# Side-chain substitutions in a minibinder against an ESAT-6-like protein

The target was an ESAT-6-like protein from Nocardiaceae.

Target sequence: MKYSFEQLQQLANDIRQNEAKLRETHDELQGYVRGLVETWESGARENYQAVQARWDSSHNDLLQVLNTIAKVVEDGSIDMKSAEDRNATAWL

Starting binder: MTEKERSEEIVALIDAYLEKVNEVEAALEEIKGFLGGTEPPPQRNNKEQVAKIKRDLEAVKRFLLQ

This is the structural model for those sequences.
């Protein structure tokens, strides 16, 4: 299957929209869990906090990579559009 | 940058993203365990959104590897 400029732009837009939803869902989950663990014993709460820190770090790395992917796809589709326009003119 | 170099960069970024997703999912399973095995509703939404992102990234990868 060959992708057109419009299809690549739509993929980049979908990726950016899902990045925003993923960020929102992370915030919701973090708040949900924090509200539950506030009543735990200090030892159990400390164990959770270590996992939470790892989760937050991995989540931030994931969003950064996803944003970079979306940007590269978007920039590549623009370059493809320019090449397509230039080639069409050359044929005429 | 050549088209091959750009494609290789995007594929590497997609692979890095999928590896990070595995790390995030492992951490979420540990959190679920702390909560007694009940999956919090936002965690289900997160899984659905990740699945949609994976599908789009695989489409980009297939395009680049054709």
């Amino acid at each position: 299957m060959k992708y057109s400029f419009e299809q690549l732009q739509q993929l980049a837009n979908d990726i950016r929209q899902n990045e925003a939803k993923l960020r929102e869902t992370h915030d919701e989950l973090q708040g949900y869990v924090r509200g539950l663990v506030e009543t735990w014993e200090s030892g159990a709460r400390e164990n959770y906090q270590a996992v939470q820190a790892r989760w937050d770090s991995s989540h931030n790395d994931l969003l950064q990579v996803l944003n970079t992917i979306a940007k590269v796809v978007e920039d590549g589709s623009i370059d493809m559009k320019s090449a397509e326009d230039r080639n069409a003119t050359a044929w005429l | 940058m050549t088209e091959k170099e750009r494609s290789e960069e995007i594929v590497a970024l997609i692979d890095a993203y999928l590896e990070k997703v595995n790390e995030v999912e492992a951490a979420l399973e540990e959190i679920k365990g702390f909560l007694g095995g009940t999956e919090p509703p936002p965690q289900r939404n997160n899984k659905e959104q990740v699945a949609k992102i994976k599908r789009d990234l695989e489409a980009v990868k297939r395009f680049l590897l054709q």

All structures and binding effects described here were computed, not measured.

## 1. L13->Y + I31->P

The predicted effect of L13->Y + I31->P was negative. In the starting template, these helix 1 residues lay against the target, L13 on T68 and I69, and I31 on V33, Y48 and W55. The variant could not be placed reliably. Proline may have disrupted the helix, although tyrosine's bulk could also have contributed.

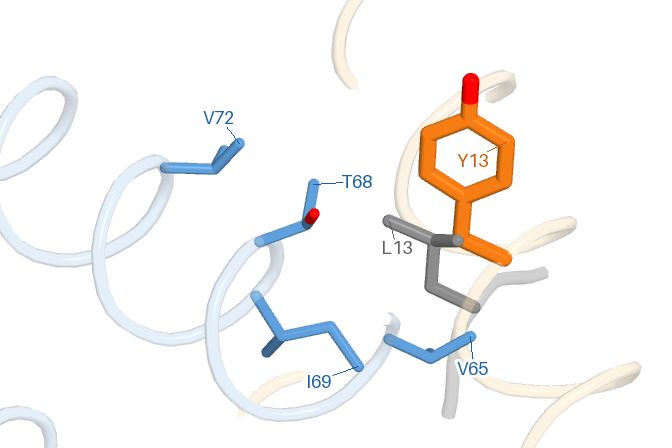
L13->Y, with the old side chain gray, the new one orange, and target V65, T68, I69 and V72 blue. The close-ups each come from a single predicted structure, whose polar contacts are dashed; a bond that most other predictions lack is treated as absent in the text.

## 2. L35->Y

L35->Y was predicted to be damaging. The leucine, late in helix 1, had rested on target W40, and with tyrosine no dependable binding arrangement emerged. A larger, more polar ring probably fitted poorly there.

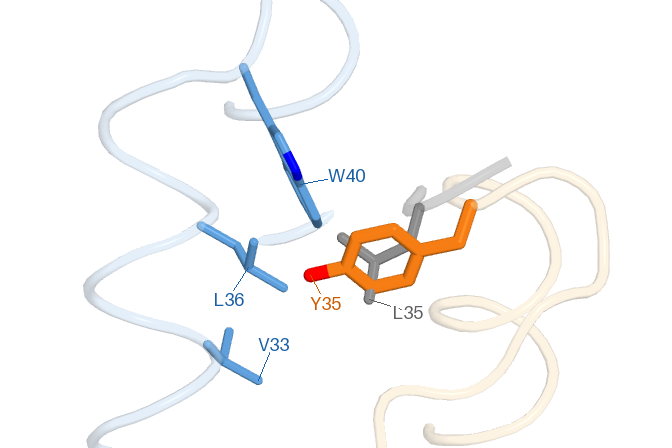
L35->Y beside target V33, L36 and W40.

## 3. A27->L

A27->L was predicted to be tolerated, but brought no gain and was not kept. From helix 1, leucine retained alanine's contact with target W55 and also reached R54, suggesting spare room that did not need filling.

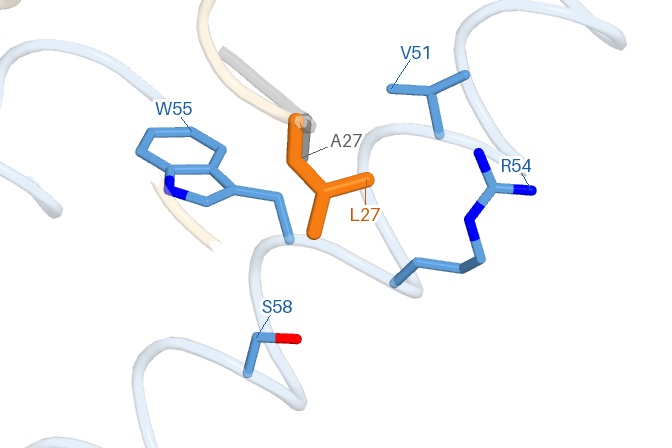
A27->L with target V51, R54, W55 and S58.

## 4. V21->A + L57->R

The predicted effect of V21->A + L57->R was neutral, so the template stayed. Binder V21 in helix 1 had touched target L62, and binder L57 in helix 2 had touched target I69. Both replacements only grazed the target. The binder shifted, bringing its I14 onto target L11 and its Y17 onto target I15, which may have compensated.

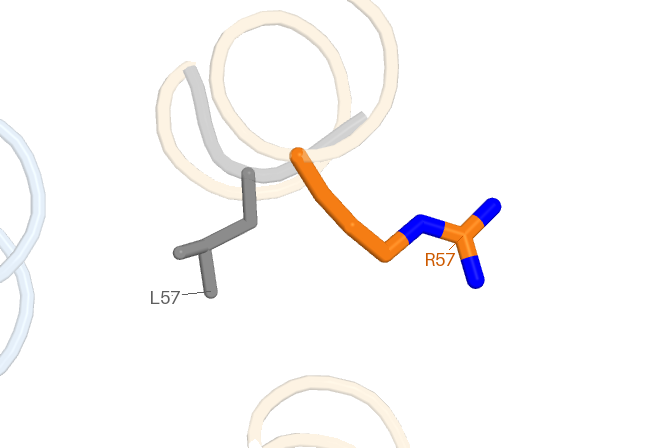
L57->R, with the old binder laid onto the new pose.

## 5. I53->T + D56->L

With I53->T + D56->L, the modelled interface improved, and this variant became the template. In helix 2, T53 kept isoleucine's contacts with target N18 and L66, reached L22 and hydrogen-bonded to N18. Binder D56 had sat on target L11, near the negative charge of target D14, whereas leucine lay against D14 and I15. Relief of charge repulsion, the new hydrogen bond or both could explain the gain.

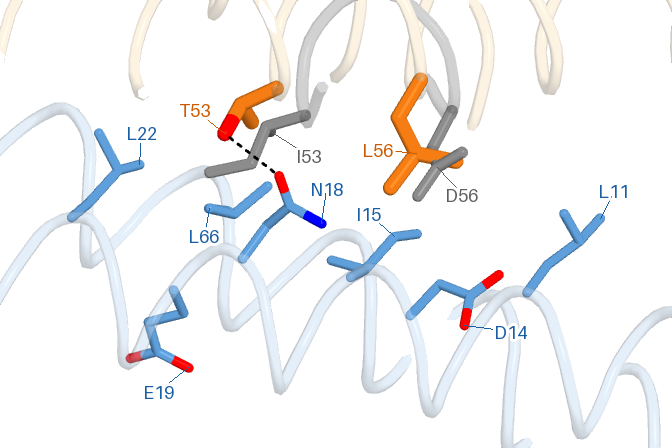
I53->T + D56->L among target L11, D14, I15, N18, L22 and L66.

## 6. Q49->M + L57->Y

Q49->M + L57->Y was predicted to be severely damaging. In helix 2, Q49 had hydrogen-bonded to target N18 and touched K21 and L22, while binder L57 nestled among target I15, L66 and I69. No convincing complex emerged. Methionine lacks glutamine's hydrogen-bonding amide and tyrosine may have crowded its site, but their effects were not separated.

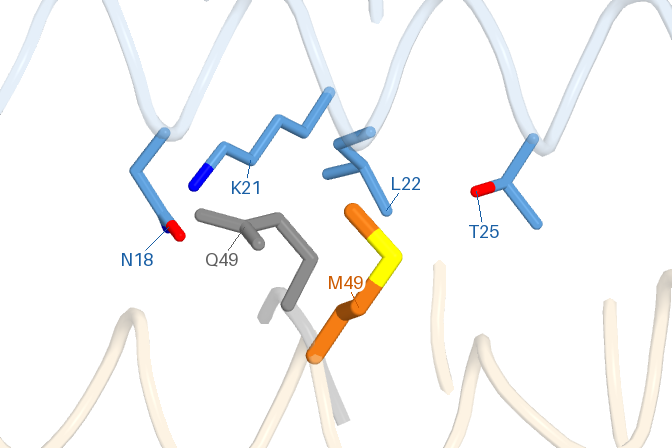
Q49->M near target N18, K21, L22 and T25.

## 7. E3->M + K20->H

The modelled interface deteriorated with E3->M + K20->H, both in helix 1. Histidine still touched target D61 and L62, but lost lysine's salt bridge to D61 and its contact with S58. Binder position 3 traded contact with target M1 for a faint brush with M80. The missing charge pair was a plausible cause, since histidine is shorter and mostly uncharged.

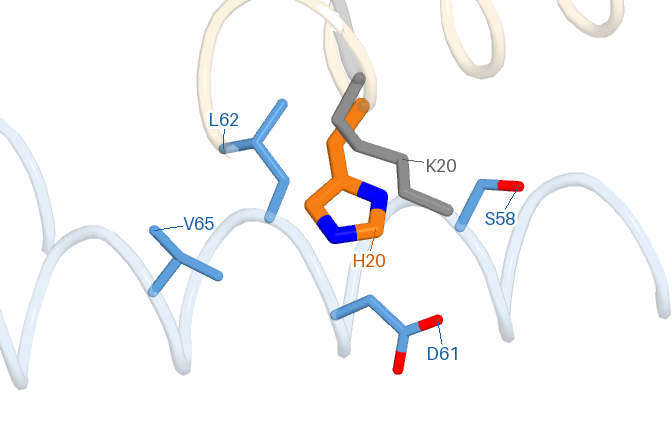
K20->H facing target S58, D61, L62 and V65.

## 8. K20->F + L64->K

K20->F + L64->K had a strongly negative predicted effect. Phenylalanine could not supply the salt bridge to target D61, and lysine put a charge late in helix 2, where leucine had met target Y3. The variant's placement was too uncertain to show new contacts.

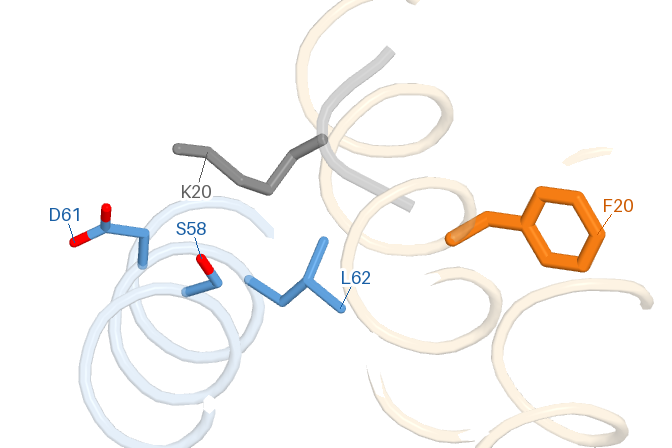
K20->F, laid onto the earlier design's pose, with target S58, D61 and L62.

## 9. I31->H

I31->H was predicted to be tolerated, leaving the template as it was. Isoleucine had contacted target Y48 and W55. Histidine instead met target L29, V33, Y48 and V51 and hydrogen-bonded to Y48, which perhaps offset the cost of a polar ring in hydrophobic surroundings.

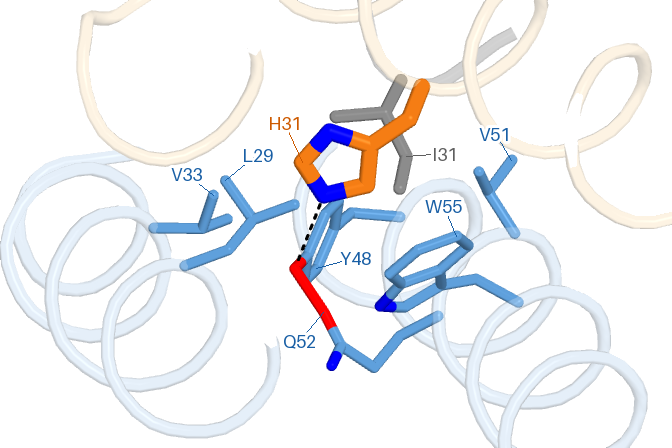
I31->H among target L29, V33, Y48, V51 and W55.

## 10. F63->R

The predicted effect of F63->R was strongly positive, and it entered the template. Near the end of helix 2, phenylalanine had simply leaned on target Y3. Arginine preserved that contact and added hydrogen bonds to target Q7 and the backbone of K2. Its long stem and polar tip apparently suited this mixed surface.

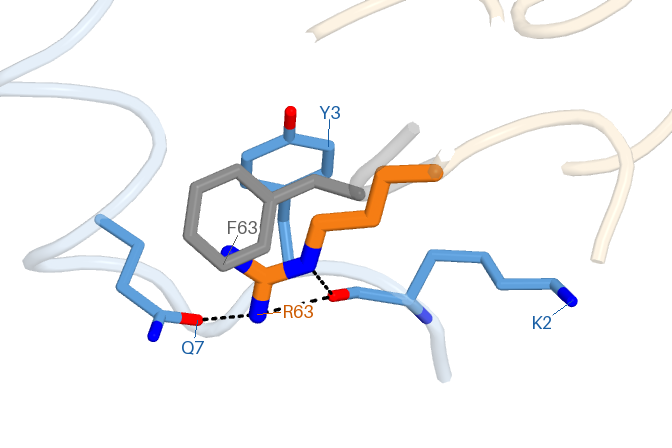
F63->R beside target K2, Y3 and Q7.

## 11. L28->P + N45->L

With L28->P + N45->L, the modelled interface deteriorated sharply. Binder position 28 still touched target W55, and position 45 in helix 2 still touched target T25, so the local contacts did not explain the drop. Proline may have distorted helix 1, consistent with binder K20 losing its salt bridge to target D61.

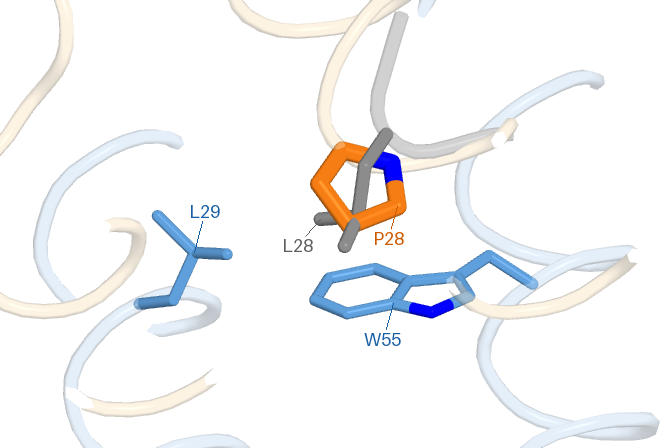
L28->P with target L29 and W55.

## 12. P42->I + L64->R

P42->I + L64->R made little predicted difference and was not retained. Early in helix 2, isoleucine covered target E28, L29 and Y32, as proline had. At the far end, leucine's contacts with target K2 and Y3 dwindled to a glancing one between arginine and Y3, suggesting that binder position 64 contributed little.

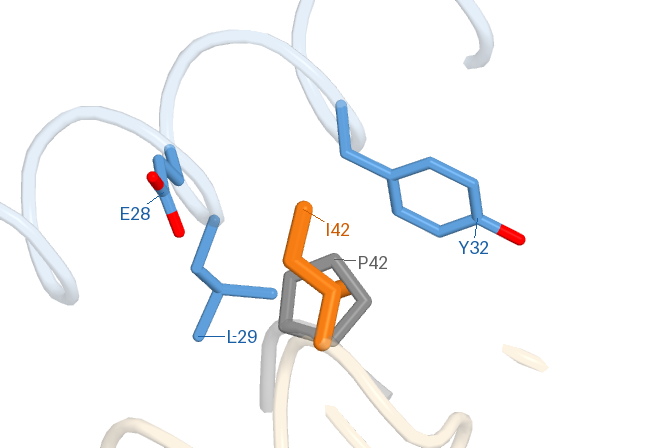
P42->I against target E28, L29 and Y32.

## 13. L13->T + R63->I

L13->T + R63->I was predicted to be highly damaging. Binder I63 touched only target L8, giving up the Y3 contact and the hydrogen bonds to K2 and Q7. Binder position 13 moved from target T68 and I69 to D61, Q64 and V65. Losing arginine's bonds probably hurt, and the smaller, polar threonine may have let helix 1 slip.

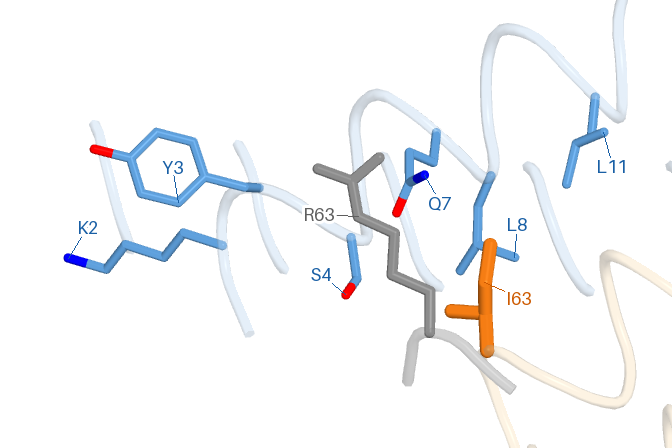
R63->I near target K2, Y3, Q7 and L8.

## 14. Y17->F + V24->I

Y17->F + V24->I was predicted to be advantageous, and both substitutions joined the template. These helix 1 positions kept their target partners: L62 and L66 for position 17, and S58, H59 and L62 for position 24. Nearby, binder A16 gained contact with target V65, and binder E23 hydrogen-bonded to target S58. Removing a hydroxyl and adding a carbon may together have refined the hydrophobic fit.

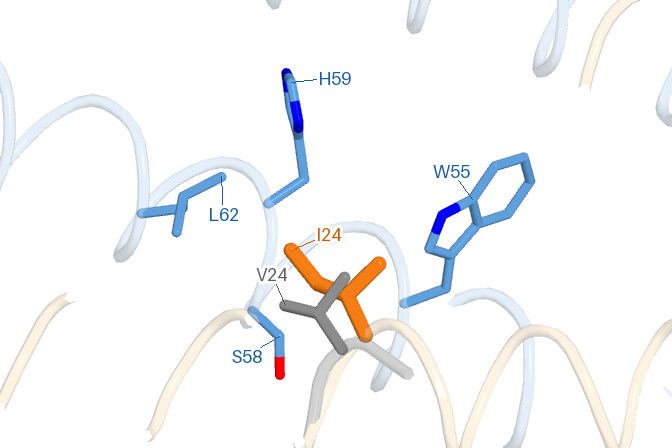
V24->I with target W55, S58, H59 and L62.

## 15. L28->P + L56->F

The predicted effect of L28->P + L56->F was negative. Phenylalanine matched leucine's contacts with target L11, D14 and I15, while proline lost the steady contact with target W55. Helix distortion was again a reasonable suspect, although L28->P was never tried alone.

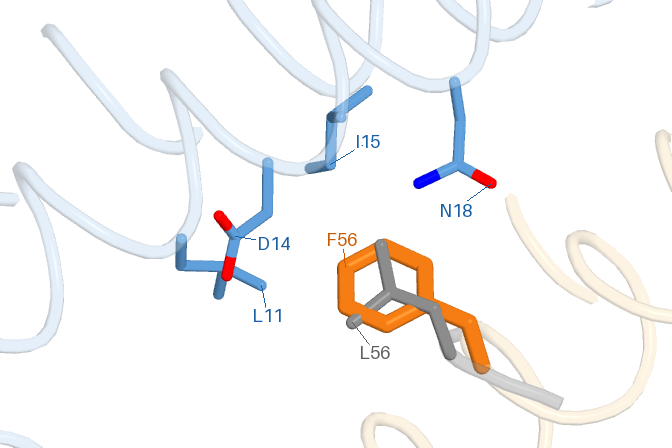
L56->F beside target L11, D14, I15 and N18.

## 16. Q43->L + N46->A

The modelled interface was about as good with Q43->L + N46->A, and the template was unchanged. In helix 2, leucine took over glutamine's contact with target L29. Alanine lost asparagine's hydrogen bond to target T25 and only skimmed T25 and L29, so that bond seemed dispensable or compensated.

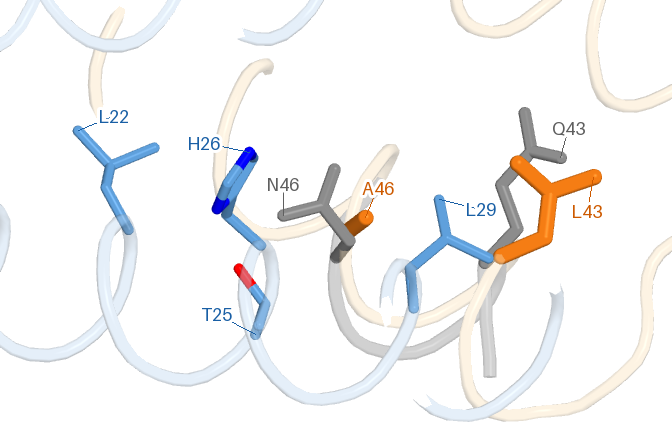
Q43->L + N46->A with target L22, T25, H26 and L29.

## 17. L56->Q

L56->Q had a neutral predicted effect and was not adopted. Glutamine kept the contact with target L11, left D14 and I15, and hydrogen-bonded to N18, while binder T53 and R63 lost their bonds to target N18 and Q7, respectively. Position 56 therefore appeared not to require a hydrophobic side chain.

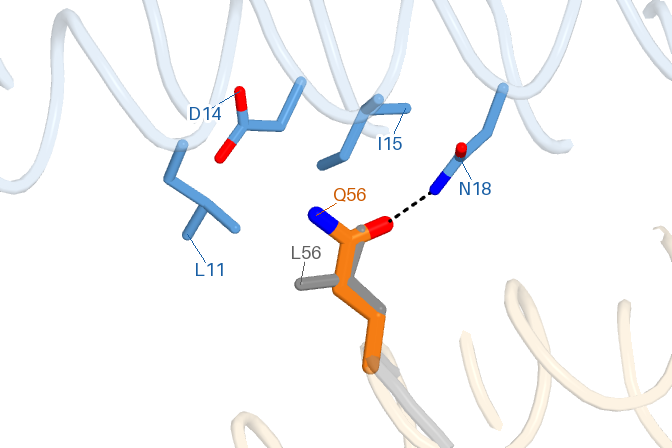
L56->Q near target L11, D14, I15 and N18.

## The best design and what this target wants

The best design was variant 14, carrying Y17->F + V24->I + I53->T + D56->L + F63->R. Its interface was modelled with confidence, and its predicted binding was far better than that of the starting binder.

Final sequence: MTEKERSEEIVALIDAFLEKVNEIEAALEEIKGFLGGTEPPPQRNNKEQVAKTKRLLEAVKRRLLQ

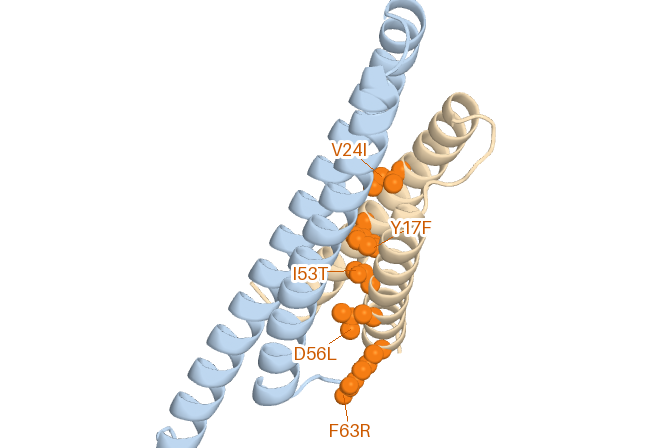
The final complex, with the target pale blue, the binder pale orange and side chains that differ from the start as orange spheres.

The predictions favored arginine at binder position 63 most clearly, hydrogen-bonding to target Q7 and the K2 backbone. Along helix 1 they favored a hydrophobic face, with L13 on target I69, F17 and I24 (tested as a pair) around target L62, L28 and I31 on target W55, and F34 and L35 on target W40. Binder R6, K20 and E30 bordered this face with salt bridges to target D79, D61 and R54, though only K20 was varied. On helix 2, they favored threonine at 53 by target N18, together with an uncharged residue at 56 near target D14.

Binder positions 27, 31, 42, 43 and 46 allowed some variation. The predictions argued against tyrosine at 35 and, on the less certain evidence of paired substitutions, against proline within helix 1, tyrosine at 57, an acid at 56, and giving up L13, K20 or Q49.